# Editing a minibinder against a Panacea domain protein

A methionine, flanked by arginine and lysine along a target helix, sat at the centre of the modelled site. The target was the antitoxin SocA-like Panacea domain-containing protein of Corynebacterium lowii, and the binder was a three-helix minibinder of 63 residues. Every structure and binding outcome here was computed rather than measured.

Target sequence: MDRRVSAVDVAAYIEGMVSLDEGGAMKIQKLTYYAQAWSLAWRGIPLFDDEVQAWRDGPVVPNLYRENKYKRVNGKLAAASRDLSDVQKAVVEAVVDFYGDFSAQELSDRTHKEEPWQRARRGLKQEERGREVITVKEMRNFYMKQALMEERRSVPSAPSETLSSADVAKVEEVGRQQAKKWAATLEWLKDK

Starting binder: MTLDDLHKNPKKNSPKSKAYRILHAKFKKAKEEGNKEKMDAIVDLIAEIMIATVEETFEIFYK

Modelled complex:
């Protein structure tokens, strides 16, 4: 997809929208995580291809960690190379509208109570370091389930437009290869 | 959040829109029954249909 953005591009957009008083680096990581998670829940496609890992203090995008730590220019993330599309901006804005007033610690605490981080940390003690991947499927399924279970105002509200015509065509192309996976699930659902 | 909120489909009554409505109703029923296995299976199917073509949705949902 010609408009594929990076986690750093998303983080740079978020940085312009929020106050980063305390724990700014951790807060940016968590907001970038939630932007990816809710894009998957609402659109079925990720904002970025960068990997998410379950670190001790919550989900982290390691590429963003490295860029944030070593490569800032004039106080900004130097690797931010692409503007987000209007649809991508709408996703990020909806996430920041809901989560942006939480502190970094509050966001970290929330992620610790959610299955994606917990499953990736299985078998580790609380203070142990870990770098297990939080998969796209785990993020998508958990946050989609939260959206379907939750009543008003306990989850972010999806933006009014989540797919462009071009995005739909690309999603449909990918989906043709996945169709056979559904047969068993549909048969099981018919049963009762 | 409703199933229609998850997919902003510009065409009403499309195969995807109908599938979303059916699956959301089944999800709510599974939730009332406390059937976590069925809830998770329905989420998987909603997610797969979200990225499927109209033809693939028809093949799976409507034979």
């Amino acid at each position: 997809m010609d408009r594929r953005v990076s986690a750093v591009d998303v983080a740079a957009y978020i940085e312009g929208m929020v106050s980063l008083d305390e724990g700014g680096a951790m807060k940016i990581q968590k907001l970038t995580y939630y932007a990816q998670a809710w894009s998957l829940a609402w659109r079925g496609i990720p904002l970025f291809d960068d990997e998410v890992q379950a670190w001790r203090d919550g989900p982290v995008v390691p590429n963003l960690y490295r860029e944030n730590k070593y490569k800032r220019v004039n106080g900004k993330l130097a690797a931010a190379s692409r503007d987000l599309s209007d649809v991508q901006k709408a996703v990020v804005e909806a996430v920041v509208d809901f989560y942006g007033d939480f502190s970094a610690q509050e966001l970290s605490d929330r992620t610790h109570k959610e299955e994606p981080w917990q499953r990736a940390r299985r078998g580790l003690k609380q203070e142990e370091r870990g770098r297990e991947v939080i998969t796209v499927k785990e993020m998508r399924n958990f946050y989609m389930k939260q959206a379907l279970m939750e009543e008003r105002r306990s989850v972010p509200s999806a933006p009014s437009e989540t797919l462009s015509s071009a995005d739909v065509a690309k999603v449909e192309e990918v989906g043709r290869q996945q169709a056979k996976k559904w047969a068993a699930t549909l048969e099981w659902l018919k049963d009762k | 959040m409703t199933l229609d909120d998850l997919h902003k489909n510009p065409k009403k009554n499309s195969p995807k829109s109908k599938a979303y409505r059916i699956l959301h109703a089944k999800f709510k029923k599974a939730k009332e029954e406390g059937n976590k296995e069925k809830m998770d299976a329905i989420v998987d199917l909603i997610a797969e249909i979200m990225i499927a073509t109209v033809e693939e949705t028809f093949e799976i949902f409507y034979k």

## Design 1: P10S+L45Q

The predicted binding call for P10S+L45Q was no change. Binder loop position 10 had no lasting contact as proline or serine. On helix 3, glutamine gave up leucine's packing against target Thr185 and Leu189, but the binder shifted and its Ile22 reached Leu189, perhaps compensating. Neither edit was kept.

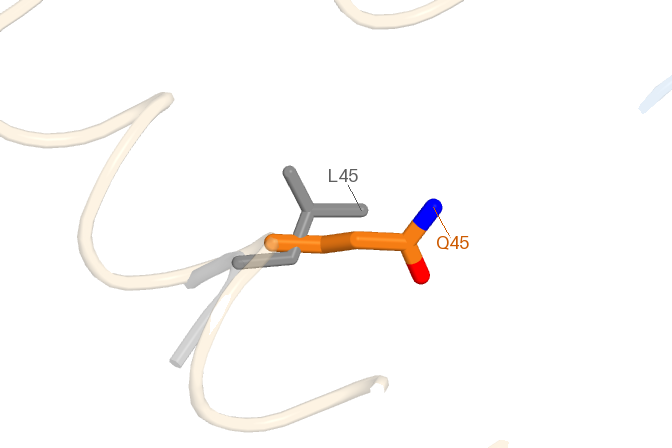
L45Q, with the old side chain gray and the new one orange; target residues, blue elsewhere, are too distant to appear. In every panel, a dashed line is a polar contact in that particular model; the text follows the consensus of the predictions, so the two can differ.

## Design 2: A47S+M50L

Following A47S+M50L, the modelled complex was about equally stable. On binder helix 3, Ser47 added a hydrogen bond to target Arg140, and Leu50 still lay against target Arg43 and Gly44. Both positions lost target Met144, so gains and losses may have cancelled. The starting binder stayed.

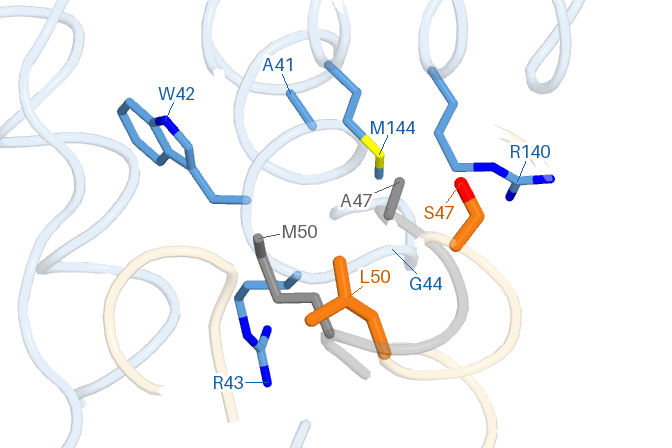
A47S+M50L with target Arg43, Gly44, Arg140 and Met144.

## Design 3: K8L

The computed outcome of K8L for engagement of the target was no change. Lys8, on binder helix 1, had rested against target Pro159 and Ser160. Leucine found no steady partner, suggesting that those loop contacts were dispensable. The edit was set aside.

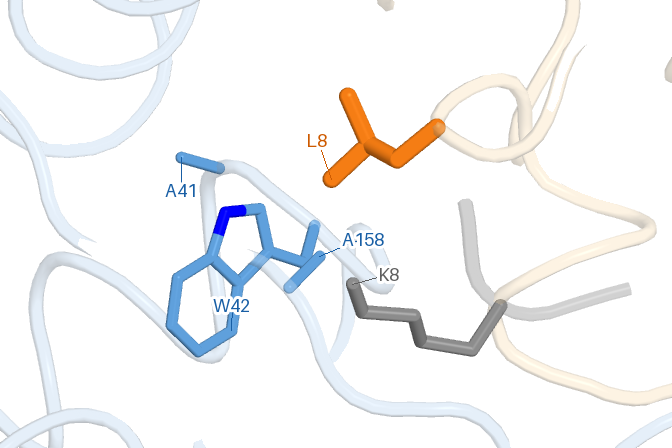
K8L near target Ala41, Trp42 and Ala158.

## Design 4: H24L+K31F+M50L

Against the best design so far, H24L+K31F+M50L was predicted to give a better binder. On binder helix 2, Phe31 packed against target Met149, replacing lysine's hydrogen bond to that residue's backbone, while Leu24 only grazed histidine's former partner, target Leu148. Binder Leu50 retained only target Arg43.

As the pose shifted, binder Asp44 gained salt bridges to target Lys137 and Arg140. An aromatic ring suits methionine's polarizable side chain, but no single edit could be credited. All three were carried forward.

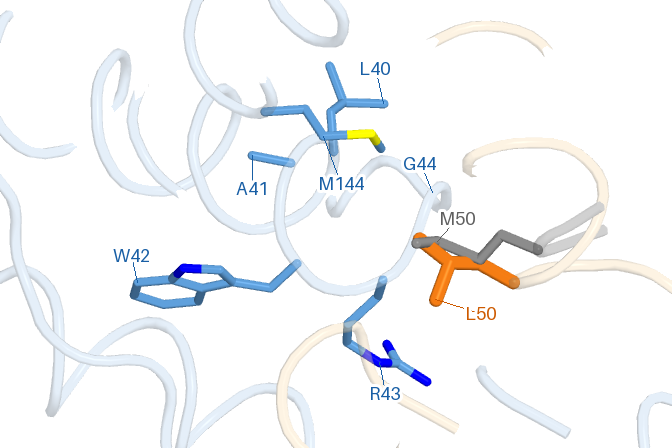
M50L with target Trp42, Arg43, Gly44 and Met144.

## Design 5: F27Q

With F27Q, the binder was predicted to hold the target far less firmly. Phe27, on binder helix 2, had nestled against target Lys145, Leu148 and Met149. The glutamine variant could not be placed reliably, plausibly because an amide poorly covers such a greasy patch. Phenylalanine stayed.

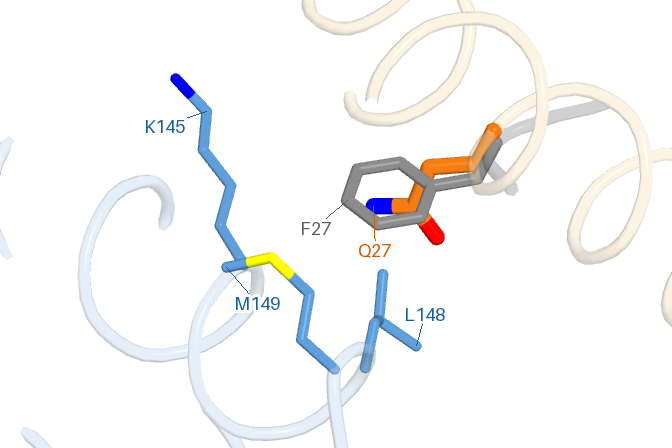
F27Q, overlaid on the earlier pose, with target Lys145, Leu148 and Met149.

## Design 6: F31L

Introducing F31L kept the predicted affinity about level. Leucine on binder helix 2 met target Met149 as phenylalanine had, suggesting that a hydrophobic side chain sufficed without a ring. The edit was not adopted.

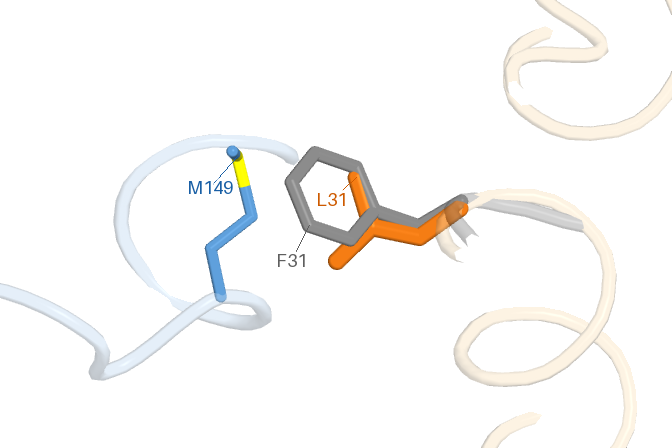
F31L beside target Met149.

## Design 7: L50F

For L50F, the computed verdict on binding was a loss. Leu50, on binder helix 3, had leaned against target Arg43, and phenylalanine left the binder's placement uncertain. A rigid ring may have been too bulky where methionine and leucine both fitted. Leucine was retained.

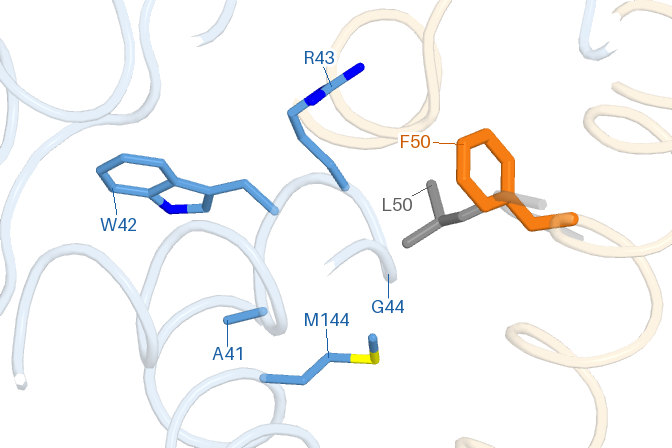
L50F, overlaid on the earlier pose, with target Arg43, Gly44 and Met144.

## Design 8: F27W+T53D

After F27W+T53D, the complex was predicted to be less stable, and no dependable pose emerged. Tryptophan may have crowded the patch around target Leu148. Alternatively, aspartate on binder helix 3 may have repelled target Asp167, which threonine had only brushed. Both edits were dropped.

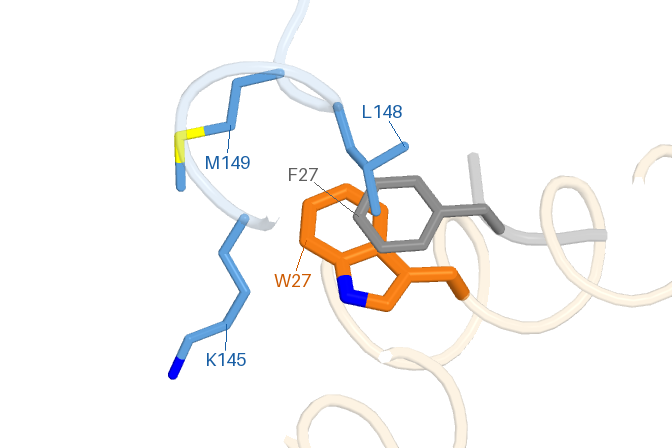
F27W with target Lys145, Leu148 and Met149.

## Design 9: A47V+I51R

The modelled result of A47V+I51R was weaker engagement. On binder helix 3, Val47 kept target Arg140 and added Met144. Binder Arg51, however, traded isoleucine's packing on target Gly44 for a positive charge near Arg140, and binder Asp44 lost its bonds to target Lys137 and Asn141. Repulsion was a plausible cause, though not isolated. Neither edit advanced.

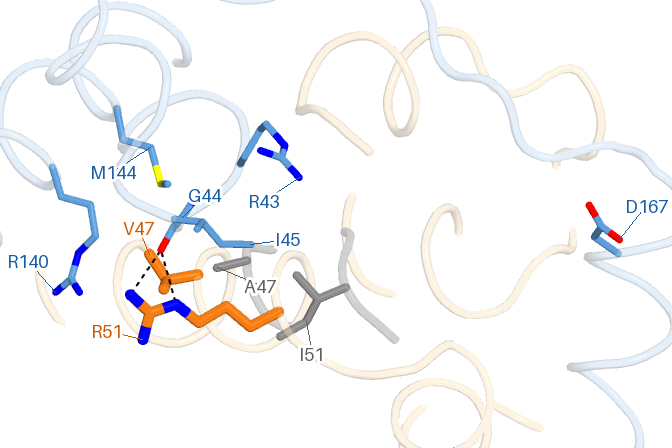
A47V+I51R with target Gly44, Arg140 and Met144.

## Design 10: I46F

Compared with the best design so far, I46F was predicted to make a poorer binder. Ile46, on binder helix 3, had fitted against target Met144 and Leu148, whereas phenylalanine gave no trustworthy arrangement. Both are hydrophobic, so size or shape probably mattered. Isoleucine stayed.

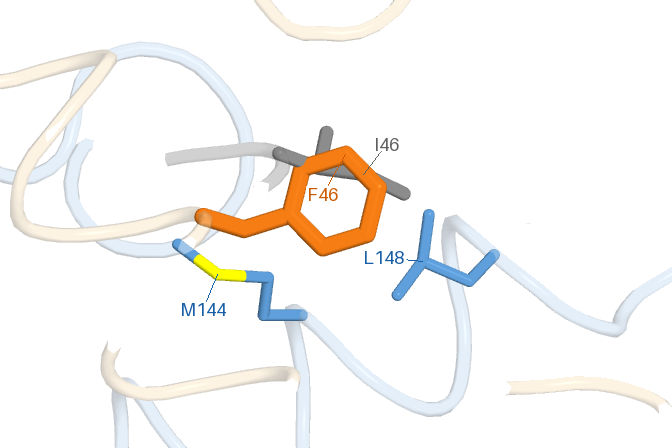
I46F beside target Met144 and Leu148.

## Design 11: E37D+L50G

With E37D+L50G, the binder's predicted hold was much weaker, and its position was unresolved. On binder helix 3, Glu37 had touched target Trp188, and Leu50 had touched target Arg43. Both side chains became shorter, and glycine also tends to destabilize helices, so either edit could have contributed. Both were discarded.

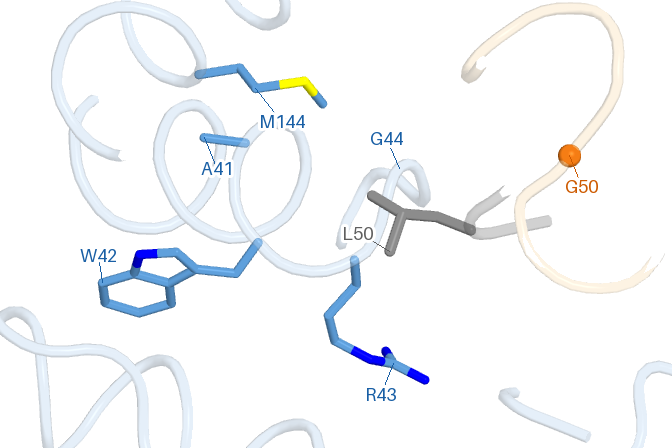
L50G, overlaid on the earlier pose, with target Arg43, Gly44 and Met144.

## Design 12: K26W

Introducing K26W left the computed affinity about the same. On binder helix 2, tryptophan preserved the packing against target Leu189 but lost lysine's hydrogen bond to its backbone. A new salt bridge from binder Lys28 to target Glu150 may have offset that. The edit was not kept.

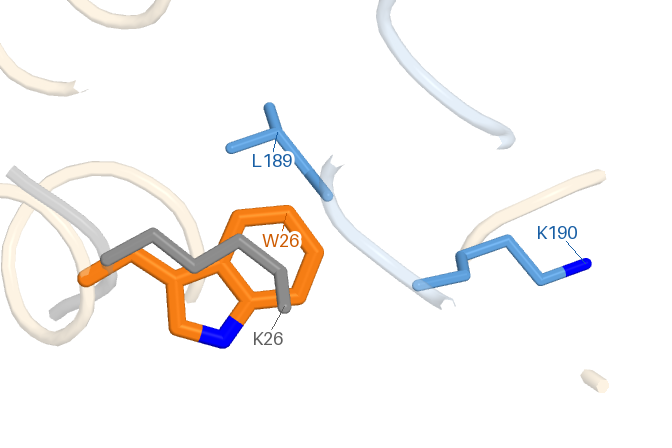
K26W beside target Leu189 and Lys190.

## Design 13: L45Q

The predicted binding call for L45Q was a gain. Leu45, on binder helix 3, had contacted target Trp182 and Thr185, while glutamine had no regular partner. The binder resettled, bringing its Asp4 to target Ser160, its Lys16 to target Trp182 and its Ile22 to target Leu189.

The benefit therefore seemed indirect, and it had not appeared when L45Q accompanied P10S in the starting binder. This time the edit was carried forward.

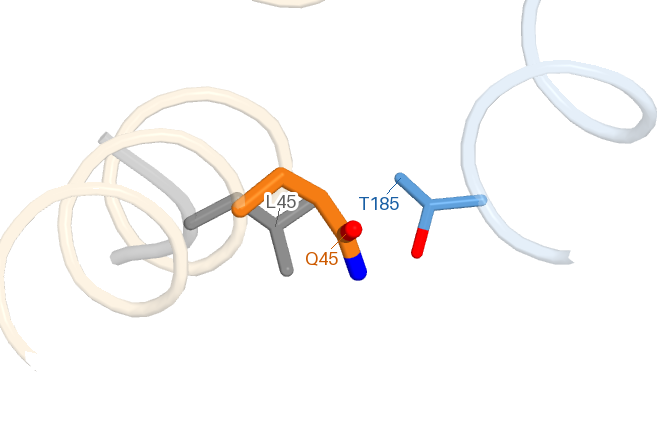
L45Q near target Thr185.

## Design 14: K8L+K11L

Following K8L+K11L, the modelled complex was less stable. Binder position 8 remained unengaged. In the adjoining loop, Leu11 packed against target Val171 and Glu172, where lysine had only skimmed Glu172. Meanwhile, the binder's N-terminus lost hydrogen bonds to target Trp42, Pro159 and Ser160, perhaps without enough in return. The pair was dropped.

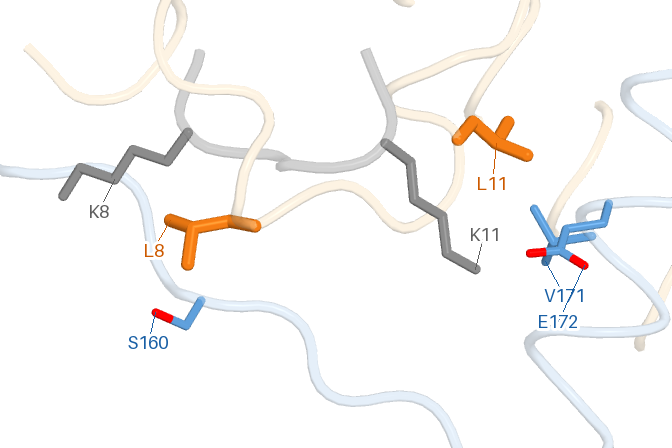
K8L+K11L with target Ser160, Val171 and Glu172.

## Design 15: H7L+K8L

The predicted outcome of H7L+K8L for engagement was an improvement. Neither position on binder helix 1 held a steady contact before or after, so direct contacts did not explain it. The same N-terminal hydrogen bonds disappeared, but now binder Met1, Thr2 and Leu6 settled against target Val168, Ser160 and Leu163, respectively. That repacking may have helped. Both edits were carried forward.

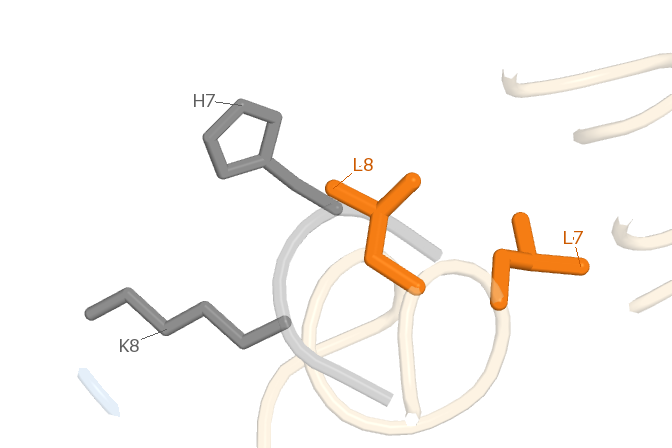
H7L+K8L, with no target residue near enough to draw.

## Design 16: P10S+L24K+F31K

Against the best design so far, P10S+L24K+F31K was predicted to leave a far poorer binder. Its Ser10 brushed target Glu172, and its Lys24 exchanged a glancing contact with target Leu148 for one with Glu150. Binder Lys31 still packed against target Met149 and regained the backbone hydrogen bond.

The cost may have arisen elsewhere, as the shifted binder lost N-terminal packing and the salt bridge from its Lys12 to target Glu172. None of the edits was kept.

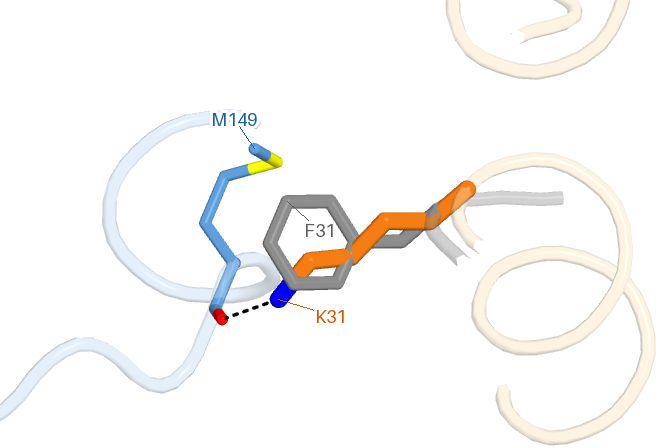
F31K beside target Met149.

## Design 17: A47S+I49L+F58E

With A47S+I49L+F58E, the binder was expected to hold the target far less firmly. On binder helix 3, Ser47 scarcely reached target Arg140 and Met144, where alanine had packed, while Leu49 maintained contact with target Trp182. In the binder's tail, Glu58 replaced faint contacts with a salt bridge to target Arg43. Packing against target Leu163 and Leu186 also lapsed, and these losses may have outweighed the new bridge. The edits were discarded.

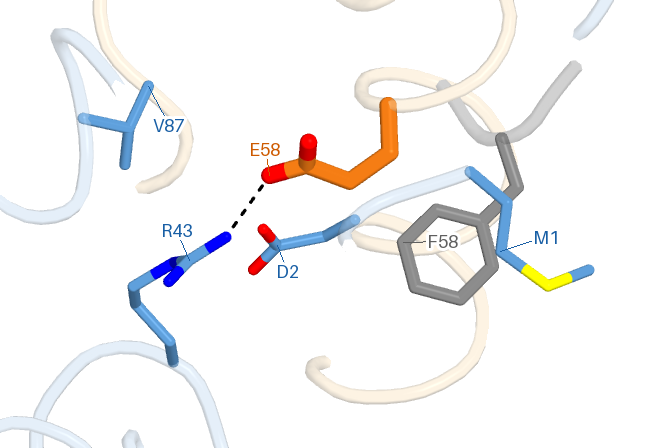
F58E with target Met1, Asp2, Arg43 and Val87.

## The best design and what this target wants

Design 15 was the overall best, carrying H7L+K8L+H24L+K31F+L45Q+M50L. It was predicted to bind far better than the start, with a confidently modelled interface.

Final binder: MTLDDLLLNPKKNSPKSKAYRILLAKFKKAFEEGNKEKMDAIVDQIAEILIATVEETFEIFYK

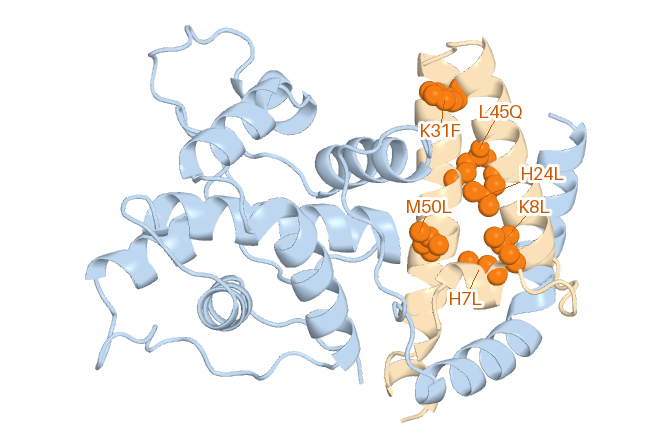
The final complex, with the target pale blue, the binder pale orange and side chains differing from the start as orange spheres.

The predictions favored closely fitted hydrophobic side chains along target Met144, Leu148 and Met149. On the binder, that meant phenylalanine at 27, isoleucine at 46, phenylalanine or leucine at 31, and a medium-sized residue such as leucine at 50. Around this core, binder Asp40 and Asp44 paired with target Lys145 and Lys137, and the binder's N-terminus packed against target Leu163 and Val168, although these binder residues were never edited. Glutamine at binder position 45 and the leucine pair at 7 and 8 appeared to help indirectly, depending on context.

The predictions disfavored glutamine at binder position 27 and phenylalanine at 46 or 50. More tentatively, since these came with other edits, they argued against glycine at 50 and a positive charge facing target Arg140.